Designing a minibinder against a bacterial DUF4145 domain-containing protein

The starting design is a helical minibinder of 92 residues: SEEEEYREVARAFLREVLEDILEEAGSDEPVDPDELDDLADQAYDVLPRPDDIGELVQELKERAHEAARDAENPEEAILRAMRDFLREVRAQ

Its target is a bacterial DUF4145 domain-containing protein: MSVVRVTRGYLEKITHQLNGSYDRGWYDACAVMMRKLIETLIIDVFEEQGMASKIQRPTGDFVQLDALVGRVAGQASWNLSRTTKQALSDVKKLGDNSAHGRRFAAHRGDIDGLRVGFRAAVQELIDLGGLGSGH

A model of the two together, with the target as the first chain:
């Protein structure tokens, strides 16, 4: 699975890890890396928009991914597509099952079924945060 | 190299899995990052067929859930169970 290029090394590393896992048939790893990518992108978008306070607890640490998905979807002025909002939720669910679901094992079809929505969501987040290559 | 990249993917995935399992088991204390890295390396090193990481992970999840059940210190019980399992696999 191919994802758009980004300008930040840690995002590039996560992207390479998810693509490498997909290529080797390690679909649970792919799902977990997809989850990590959307989490990281959501945080980066809020920070780049100067809105980090909207995803921080009073103690300063970030809220968990379930809340991150809700808060990015709740930013009406960002006009995230319905498909993107759904894909973020779906990727989180799959990644959670792959990371700690007892006896759950992701299959290729689970990843492939999310691929279009995941790519669109990643692209929208990259565009929103200005995180991609300027070329 | 491509092989080094795949090794890094497996290691990163195992680290995420171990962290999530420990958090799910109700541990309120942070896990020592060096302990997580050591376990992830041990798990990768015992992969008898590198392409079979999914089966290794499923066994780790089951062993961890069993160890956490009724444990006074779930974090310590999980870490011990995972090390014991990986030693068991290596001995095969």
């Amino acid at each position: 699975m191919s994802v758009v290029r980004v300008t930040r090394g840690y995002l590039e590393k996560i992207t390479h890890q998810l693509n490498g896992s997909y290529d080797r048939g390690w679909y649970d790893a792919c799902a977990v890396m997809m989850r990590k990518l959307i989490e990281t992108l959501i945080i980066d978008v809020f920070e780049e928009q100067g809105m980090a306070s909207k995803i921080q607890r009073p103690t300063g640490d970030f809220v968990q991914l379930d809340a991150l998905v809700g808060r990015v979807a709740g930013q009406a002025s960002w006009n995230l597509s319905r498909t993107t909002k759904q894909a973020l939720s779906d990727v989180k669910k799959l990644g959670d099952n792959s990371a700690h679901g007892r006896r759950f094992a992701a299959h290729r079809g689970d990843i492939d079924g999310l691929r279009v929505g995941f790519r669109a969501a990643v692209q929208e987040l990259i565009d929103l945060g200005g995180l991609g290559s300027g070329h | 190299s491509e092989e080094e990249e795949y090794r890094e993917v497996a290691r990163a995935f195992l680290r995420e899995v171990l962290e999530d399992i420990l958090e799910e088991a109700g541990s309120d204390e942070p896990v020592d990052p060096d302990e997580l890295d050591d376990l992830a390396d041990q798990a990768y090193d015992v992969l008898p067929r590198p392409d079979d990481i999914g089966e290794l992970v499923q066994e780790l999840k089951e062993r961890a859930h069993e160890a956490a059940r009724d444990a006074e210190n779930p974090e310590e019980a999980i870490l011990r169970a995972m090390r014991d399992f990986l030693r068991e696999v290596r001995a095969q």

The binder's first helix runs from the target's Trp26, across Val32 and Arg35, to His100. Its third helix meets Trp26 and the target's stretch from Ser98 to Phe104. All structures and effects on binding here are computed estimates, presumably reasonable but never measured.

Substitutions are always in the binder. Each round alters the running best, initially the starting design, and is judged against it.

1. Problem: Glu8 grazes target Gln17, and Lys61 hydrogen-bonds to the backbone of target Ser98. What follows from changing glutamate 8 and lysine 61 to aspartate? Solution: A predicted loss. The variant cannot be placed reliably, but aspartate's side chain could not donate lysine's hydrogen bond, which may contribute.

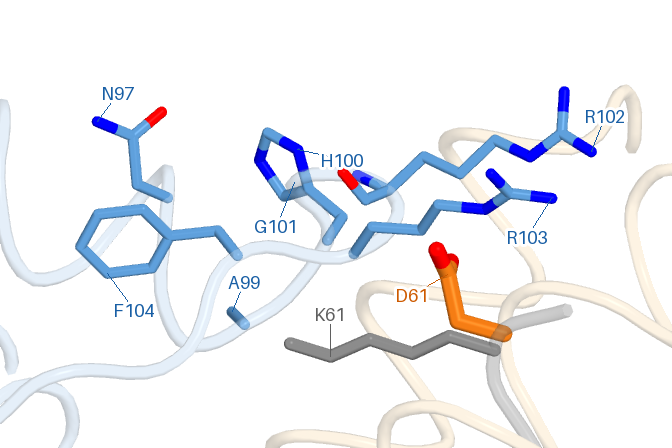
Lysine 61 to aspartate near target Asn97 and Ala99 to Phe104, with the old side chain gray, the new orange and the target's residues blue. Each close-up shows one of several predicted models, with close polar atoms joined by dashes; the text goes by what most predictions agree on, which may be fewer bonds.

2. Problem: Glu16 forms salt bridges with target Arg35 and Lys36, Gln58 bonds to the target's Phe104 backbone, and His65 lies against target Arg102. What about glutamate 16 to aspartate, glutamine 58 to lysine and histidine 65 to aspartate? Solution: Binding is predicted to be much weaker. No dependable pose emerges; disturbing both contact helices may be too costly.

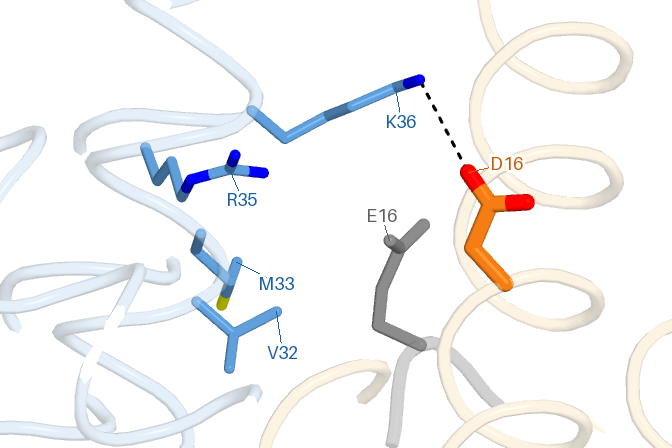
Glutamate 16 to aspartate beside target Val32, Met33, Arg35 and Lys36.

3. Problem: Phe13 covers target Asp28, Ala29 and Val32, beside Glu16's salt bridges, and Glu24 meets target His100. How do phenylalanine 13 to leucine, glutamate 16 to asparagine and glutamate 24 to serine fare? Solution: They bring a large predicted loss, with placement uncertain. Losing an aromatic ring and the charge facing Arg35 is a plausible cause.

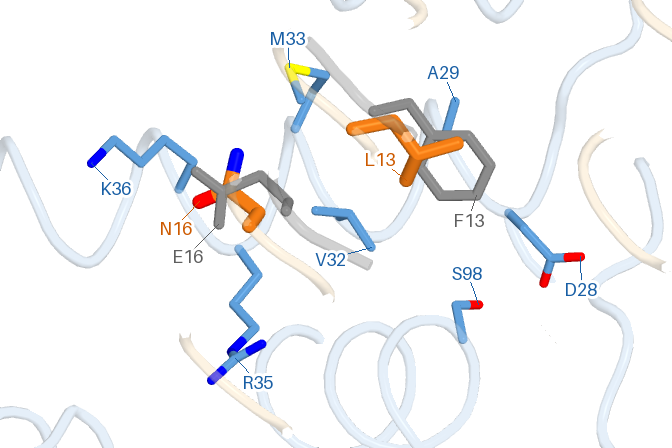
Phenylalanine 13 to leucine and glutamate 16 to asparagine near target Asp28, Val32 and Arg35.

4. Problem: Asp20 pairs with target Arg35, Pro50 skims target Trp26, and His65 meets target Arg102. What comes of aspartate 20 to tryptophan, proline 50 to aspartate and histidine 65 to lysine? Solution: The set is predicted to destabilize the complex greatly. Without a trustworthy pose, crowding by tryptophan and repulsion between lysine and Arg102 remain guesses.

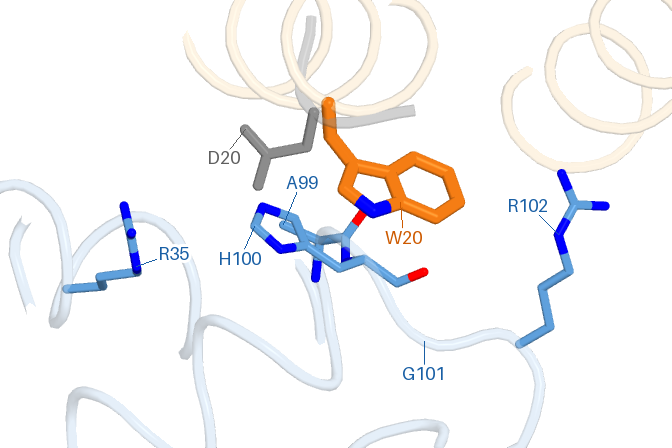
Aspartate 20 to tryptophan near target Arg35, Ala99 and His100.

5. Problem: Tyr6 rests on target Arg24 and Trp26, Ile53 also touches Trp26, and loop residue Val31 has no lasting target contact. What of tyrosine 6 to phenylalanine, valine 31 to isoleucine and isoleucine 53 to proline? Solution: A predicted gain, and all three carry forward. Phe6 and Pro53 keep those contacts, and Lys61 adds a bond to the target's Gly101 backbone. Proline may steady the start of helix 3, though no substitution is isolated.

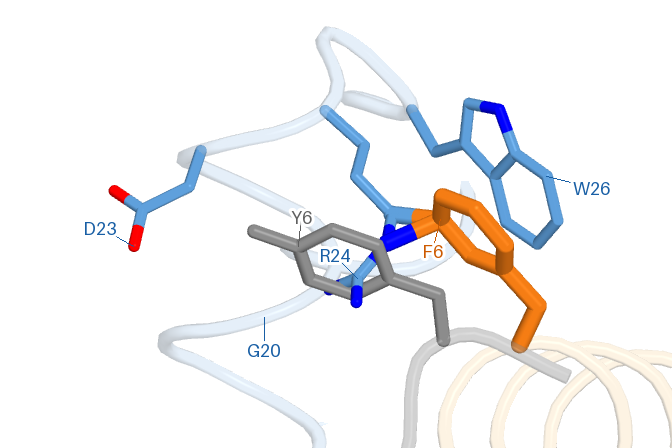
Tyrosine 6 to phenylalanine beside target Arg24 and Trp26.

6. Problem: Val9 sits against target Gln17 and Trp26, while Glu2 and Glu66 brush target Arg24 and Arg102, respectively. What happens with glutamate 2 to tryptophan, valine 9 to leucine and glutamate 66 to tryptophan? Solution: The variant is predicted to bind more weakly. The tryptophans lie on the arginines and Leu9 reaches target Ser21, but Lys61 loses Gly101. Extra bulk may disturb the fit.

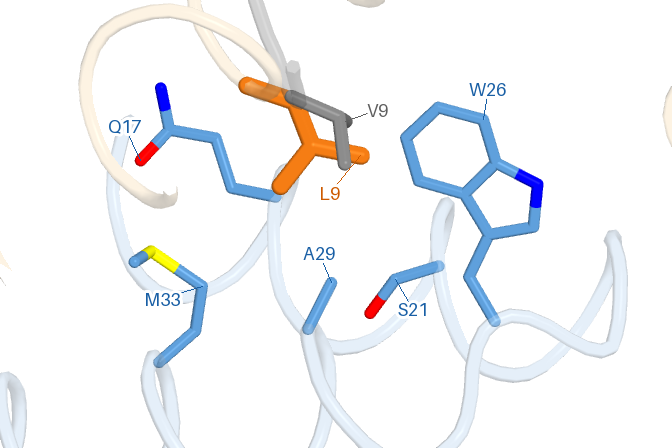
Valine 9 to leucine near target Gln17, Ser21 and Trp26.

7. Problem: Phe6 contacts target Arg24 and Trp26, and Lys61 bonds to the target backbone at Ser98, Gly101 and Phe104. How about phenylalanine 6 to tyrosine and lysine 61 to glutamate? Solution: The pair is predicted to impair binding. Tyr6 loses Arg24, and Glu61 makes none of those bonds, probably because a carboxylate cannot donate to backbone carbonyls.

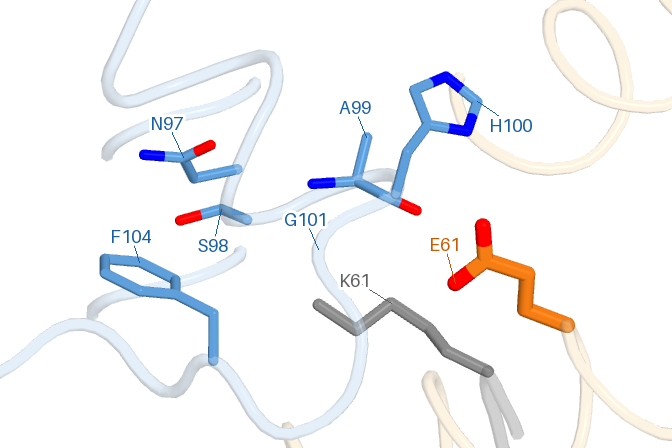
Lysine 61 to glutamate near target Ser98, His100, Gly101 and Phe104.

8. Problem: Asp20 engages target Arg35, Ala99 and His100 but lies near the target's negative Asp96. Glu2 and Glu23 graze target Arg24 and Gln64, respectively. What do glutamate 2 to proline, aspartate 20 to alanine and glutamate 23 to alanine do? Solution: Predicted binding is about unchanged, so the running best stands. Pro2's backbone bonds to Arg24, and Ala20 keeps only His100. Relief from Asp96 may offset the lost salt bridge.

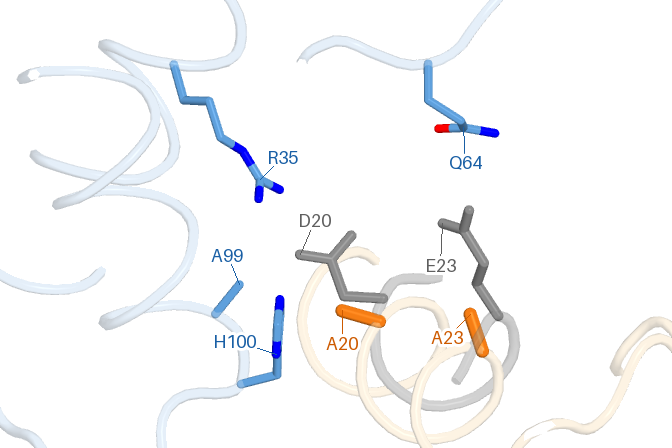
Aspartate 20 and glutamate 23 to alanine near target Arg35, Gln64 and His100.

9. Problem: Ala12 touches target Met33, and Glu16 pairs with target Arg35 and Lys36. What results from alanine 12 to aspartate and glutamate 16 to lysine? Solution: A large predicted loss, with no convincing pose. Lysine probably repels the basic pair, while aspartate would press a charge against nonpolar methionine.

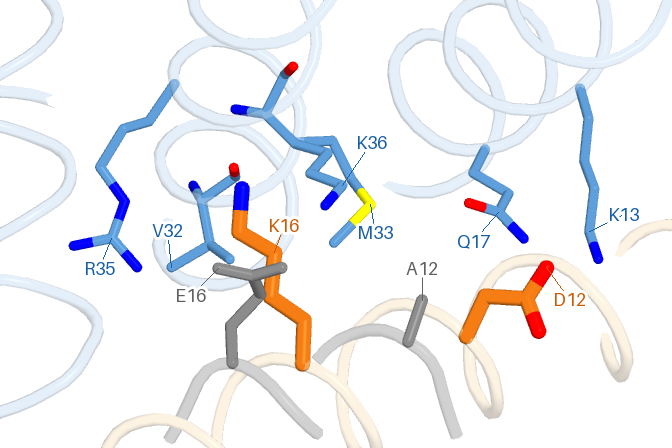
Glutamate 16 to lysine and alanine 12 to aspartate near target Met33, Arg35 and Lys36.

10. Problem: Val9 meets target Gln17 and Trp26, and Lys61 holds the target backbone. What about valine 9 to threonine and lysine 61 to asparagine? Solution: Little change is predicted, and neither is kept. Threonine, similar in shape to valine, retains both partners. Asn61 loses the backbone bonds, but the binder shifts, bringing its Ala10 and Asp51 onto Trp26 in place of Pro53, which may compensate.

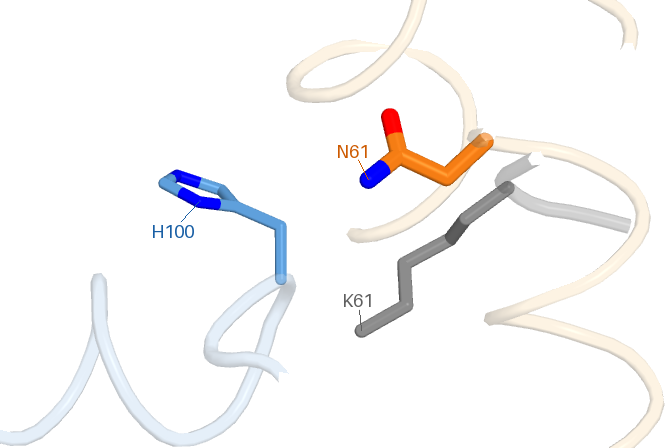
Lysine 61 to asparagine beside target His100.

11. Problem: Val9 lies by target Gln17 and Trp26, and Val57 just reaches target Asp28. How do valine 9 to phenylalanine and valine 57 to proline fare? Solution: They are predicted to impair binding severely. Phe9 adds target Gly20 and Ser21, but Phe13 loses Asp28 and Lys61 loses target Gly101. The ring may act as a wedge, or proline may distort helix 3.

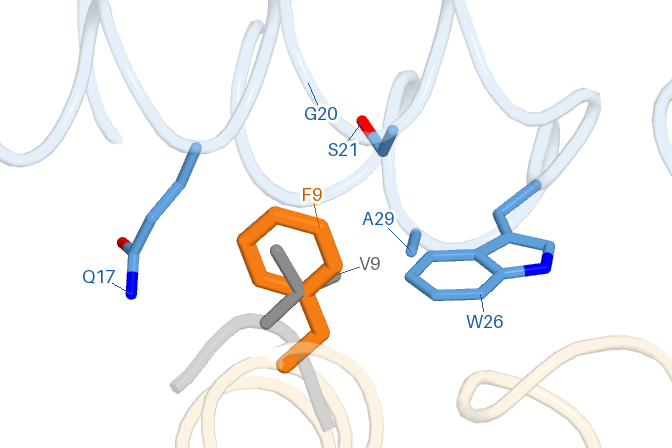
Valine 9 to phenylalanine among target Gln17, Gly20, Ser21 and Trp26.

12. Problem: Asp20 pairs with target Arg35, Ile21 brushes target His100, and Pro53 rests on target Trp26. What follows from aspartate 20 to glutamate, isoleucine 21 to glutamine and proline 53 to glutamine? Solution: The complex is predicted to be less stable. Glu20 keeps only His100, Gln21 loses contact, and Gln53 scarcely reaches Trp26. Giving up nonpolar packing may be responsible.

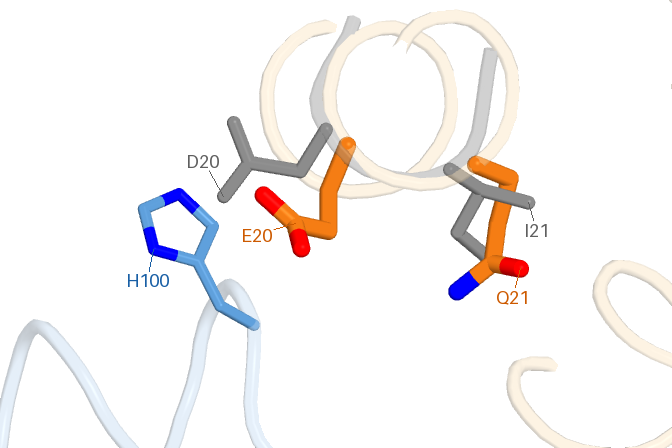
Aspartate 20 to glutamate and isoleucine 21 to glutamine near target His100.

13. Problem: Glu2 skims target Arg24, and Val17 touches target Ala99. What of glutamate 2 to glycine and valine 17 to isoleucine? Solution: A loss is predicted. Ile17 keeps Ala99, Glu8 gains a salt bridge to target Lys13, and Ala10 replaces Pro53 on target Trp26. These contacts offer no clear explanation.

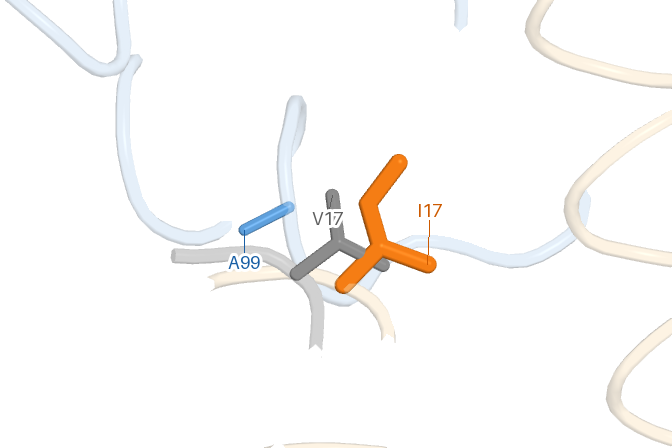
Valine 17 to isoleucine beside target Ala99.

14. Problem: Neither Leu36 in helix 2 nor Glu72 in a loop consistently touches the target. What do leucine 36 to alanine and glutamate 72 to aspartate do? Solution: They are predicted to improve binding, and both join the running best. Neither new residue contacts the target, so the gain is unexplained.

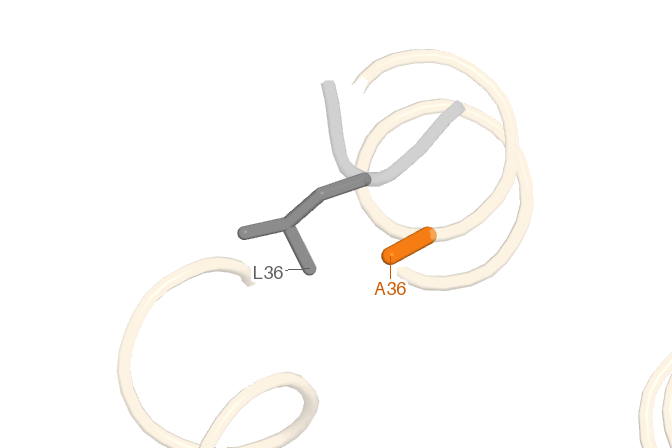
Leucine 36 to alanine, with no target residue near enough to draw.

15. Problem: Phe6 and Val9 share target Trp26, and Glu24 grazes target His100. What happens with phenylalanine 6 to histidine, valine 9 to arginine and glutamate 24 to methionine? Solution: The variant is predicted to bind far more weakly, and its position is unresolved. Polar and charged replacements probably spoil the packing around Trp26.

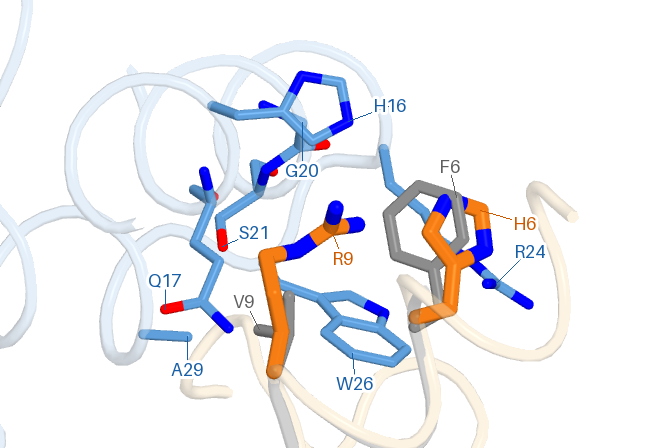
Valine 9 to arginine and phenylalanine 6 to histidine near target Gln17, Arg24 and Trp26.

16. Problem: Ile21 now lies against target His100, and Tyr44 in helix 2 against target Trp26. How about isoleucine 21 to alanine and tyrosine 44 to valine? Solution: The predicted loss is large. Ala21 loses contact, Val44 hardly reaches Trp26, and Val9 slips off that ring too. The larger side chains likely support both ends of the interface.

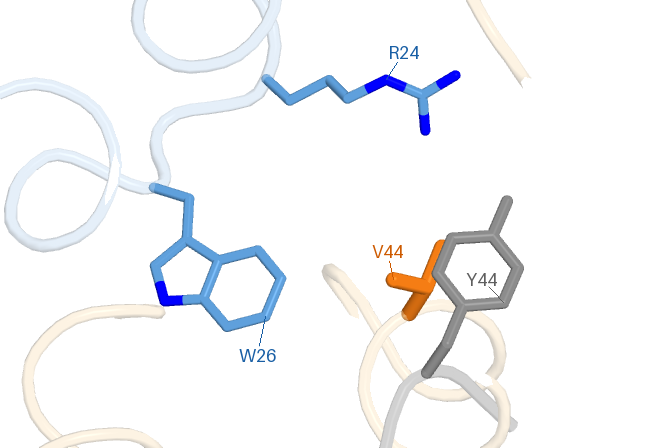
Tyrosine 44 to valine near target Arg24 and Trp26.

17. Problem: Glu5 hydrogen-bonds to target His16, and Asp20 pairs with target Arg35 near target Asp96. What comes of glutamate 5 to aspartate and aspartate 20 to asparagine? Solution: This variant is predicted to bind more tightly and becomes the running best. Asn20 keeps only target His100. Asp5 and Phe6 touch His16 and, with Glu8, engage target Gln17, while some packing around target Val32 is lost. Removing the charge near Asp96 may let helix 1 settle differently, though Asp5 could also be responsible.

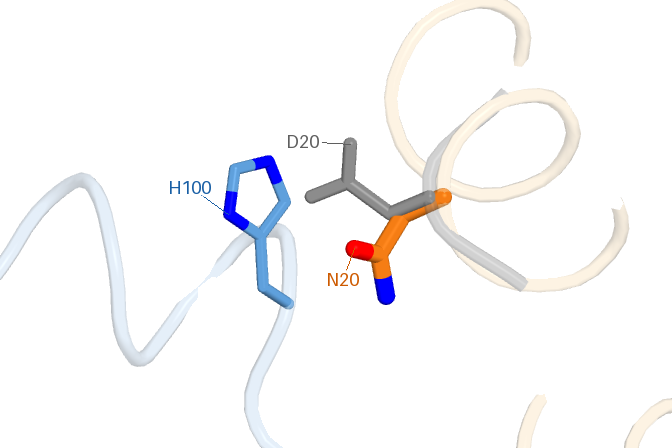
Aspartate 20 to asparagine beside target His100.

18. Problem: Asp5 meets target His16 and Gln17, Asn20 touches target His100, and Lys61 bonds to target Ser98 and Gly101. What about aspartate 5 to glutamate, asparagine 20 to aspartate and lysine 61 to glutamine? Solution: A large predicted loss. Glu5 and Asp20 regain their earlier contacts, Phe6 leaves His16 and Gln17, and Gln61 bonds to Ser98 and target Ala99. Only Gln61 distinguishes this variant from the round 14 design, suggesting that glutamine replaces lysine poorly.

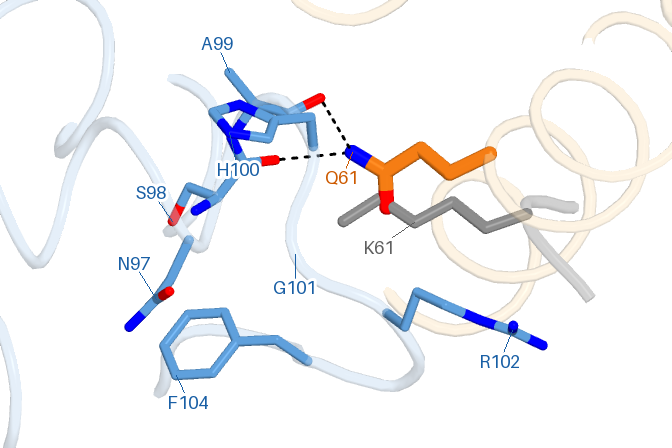
Lysine 61 to glutamine near target Ser98, Ala99, Gly101 and Phe104.

19. Problem: Asn20 again starts on target His100, and Lys61 on the target backbone. How do asparagine 20 to aspartate and lysine 61 to glutamine fare with Asp5 retained? Solution: They are predicted to destabilize the complex sharply. The salt bridge to target Arg35 returns, and Gln61 again bonds to target Ala99 instead of Gly101. Asp5 apparently cannot rescue this pair.

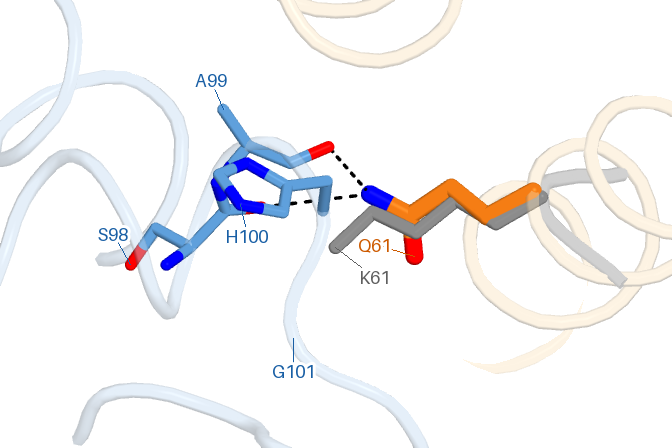
Lysine 61 to glutamine beside target Ser98 to Gly101.

The best design overall comes from round 17 and is predicted to bind far more tightly than the start. It carries Phe6, Ile31 and Pro53 from round 5, Ala36 and Asp72 from round 14, and Asp5 and Asn20 from round 17.

Its sequence is: SEEEDFREVARAFLREVLENILEEAGSDEPIDPDEADDLADQAYDVLPRPDDPGELVQELKERAHEAARDADNPEEAILRAMRDFLREVRAQ

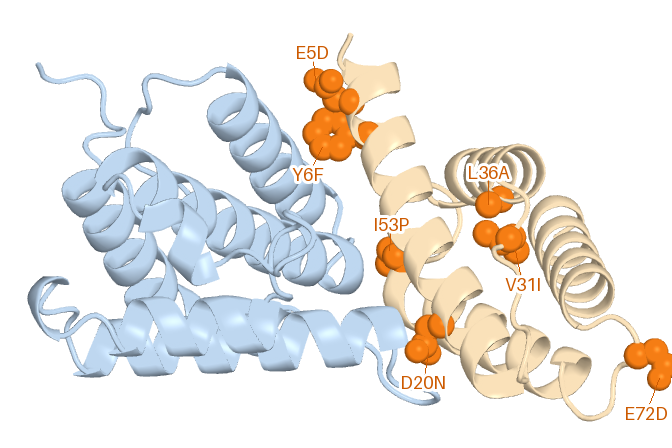
The final complex, with the target pale blue, the binder pale orange and side chains that differ from the start as orange spheres.

Because substitutions come in groups, single-position preferences are inferences. The predictions favor surrounding target Trp26 with aromatic and nonpolar side chains: binder Phe6, Val9, Tyr44, Leu47 and Pro53. Position 9 seems best small and branched, since threonine is tolerated while leucine, phenylalanine and arginine all accompany predicted losses.

Along helix 1, they favor Asp5 and Glu8 by target Gln17, aromatic Phe13 over target Val32, compact Val17 on target Ala99, a long acidic Glu16 facing target Arg35, and a modest, neutral residue at position 20 beside target His100. On helix 3, they favor Lys61 donating hydrogen bonds to the target backbone, with Glu62 and His65 meeting target Arg103 and Arg102. Of the replacements at 61, only asparagine is tolerated, in a shifted pose.

The predictions argue against acids or glutamine at 61, loss of glutamate at 16, charge at 12, proline at 57, and trimming positions 21 and 44 together. Bulk added at the interface can create contacts without improving predicted binding.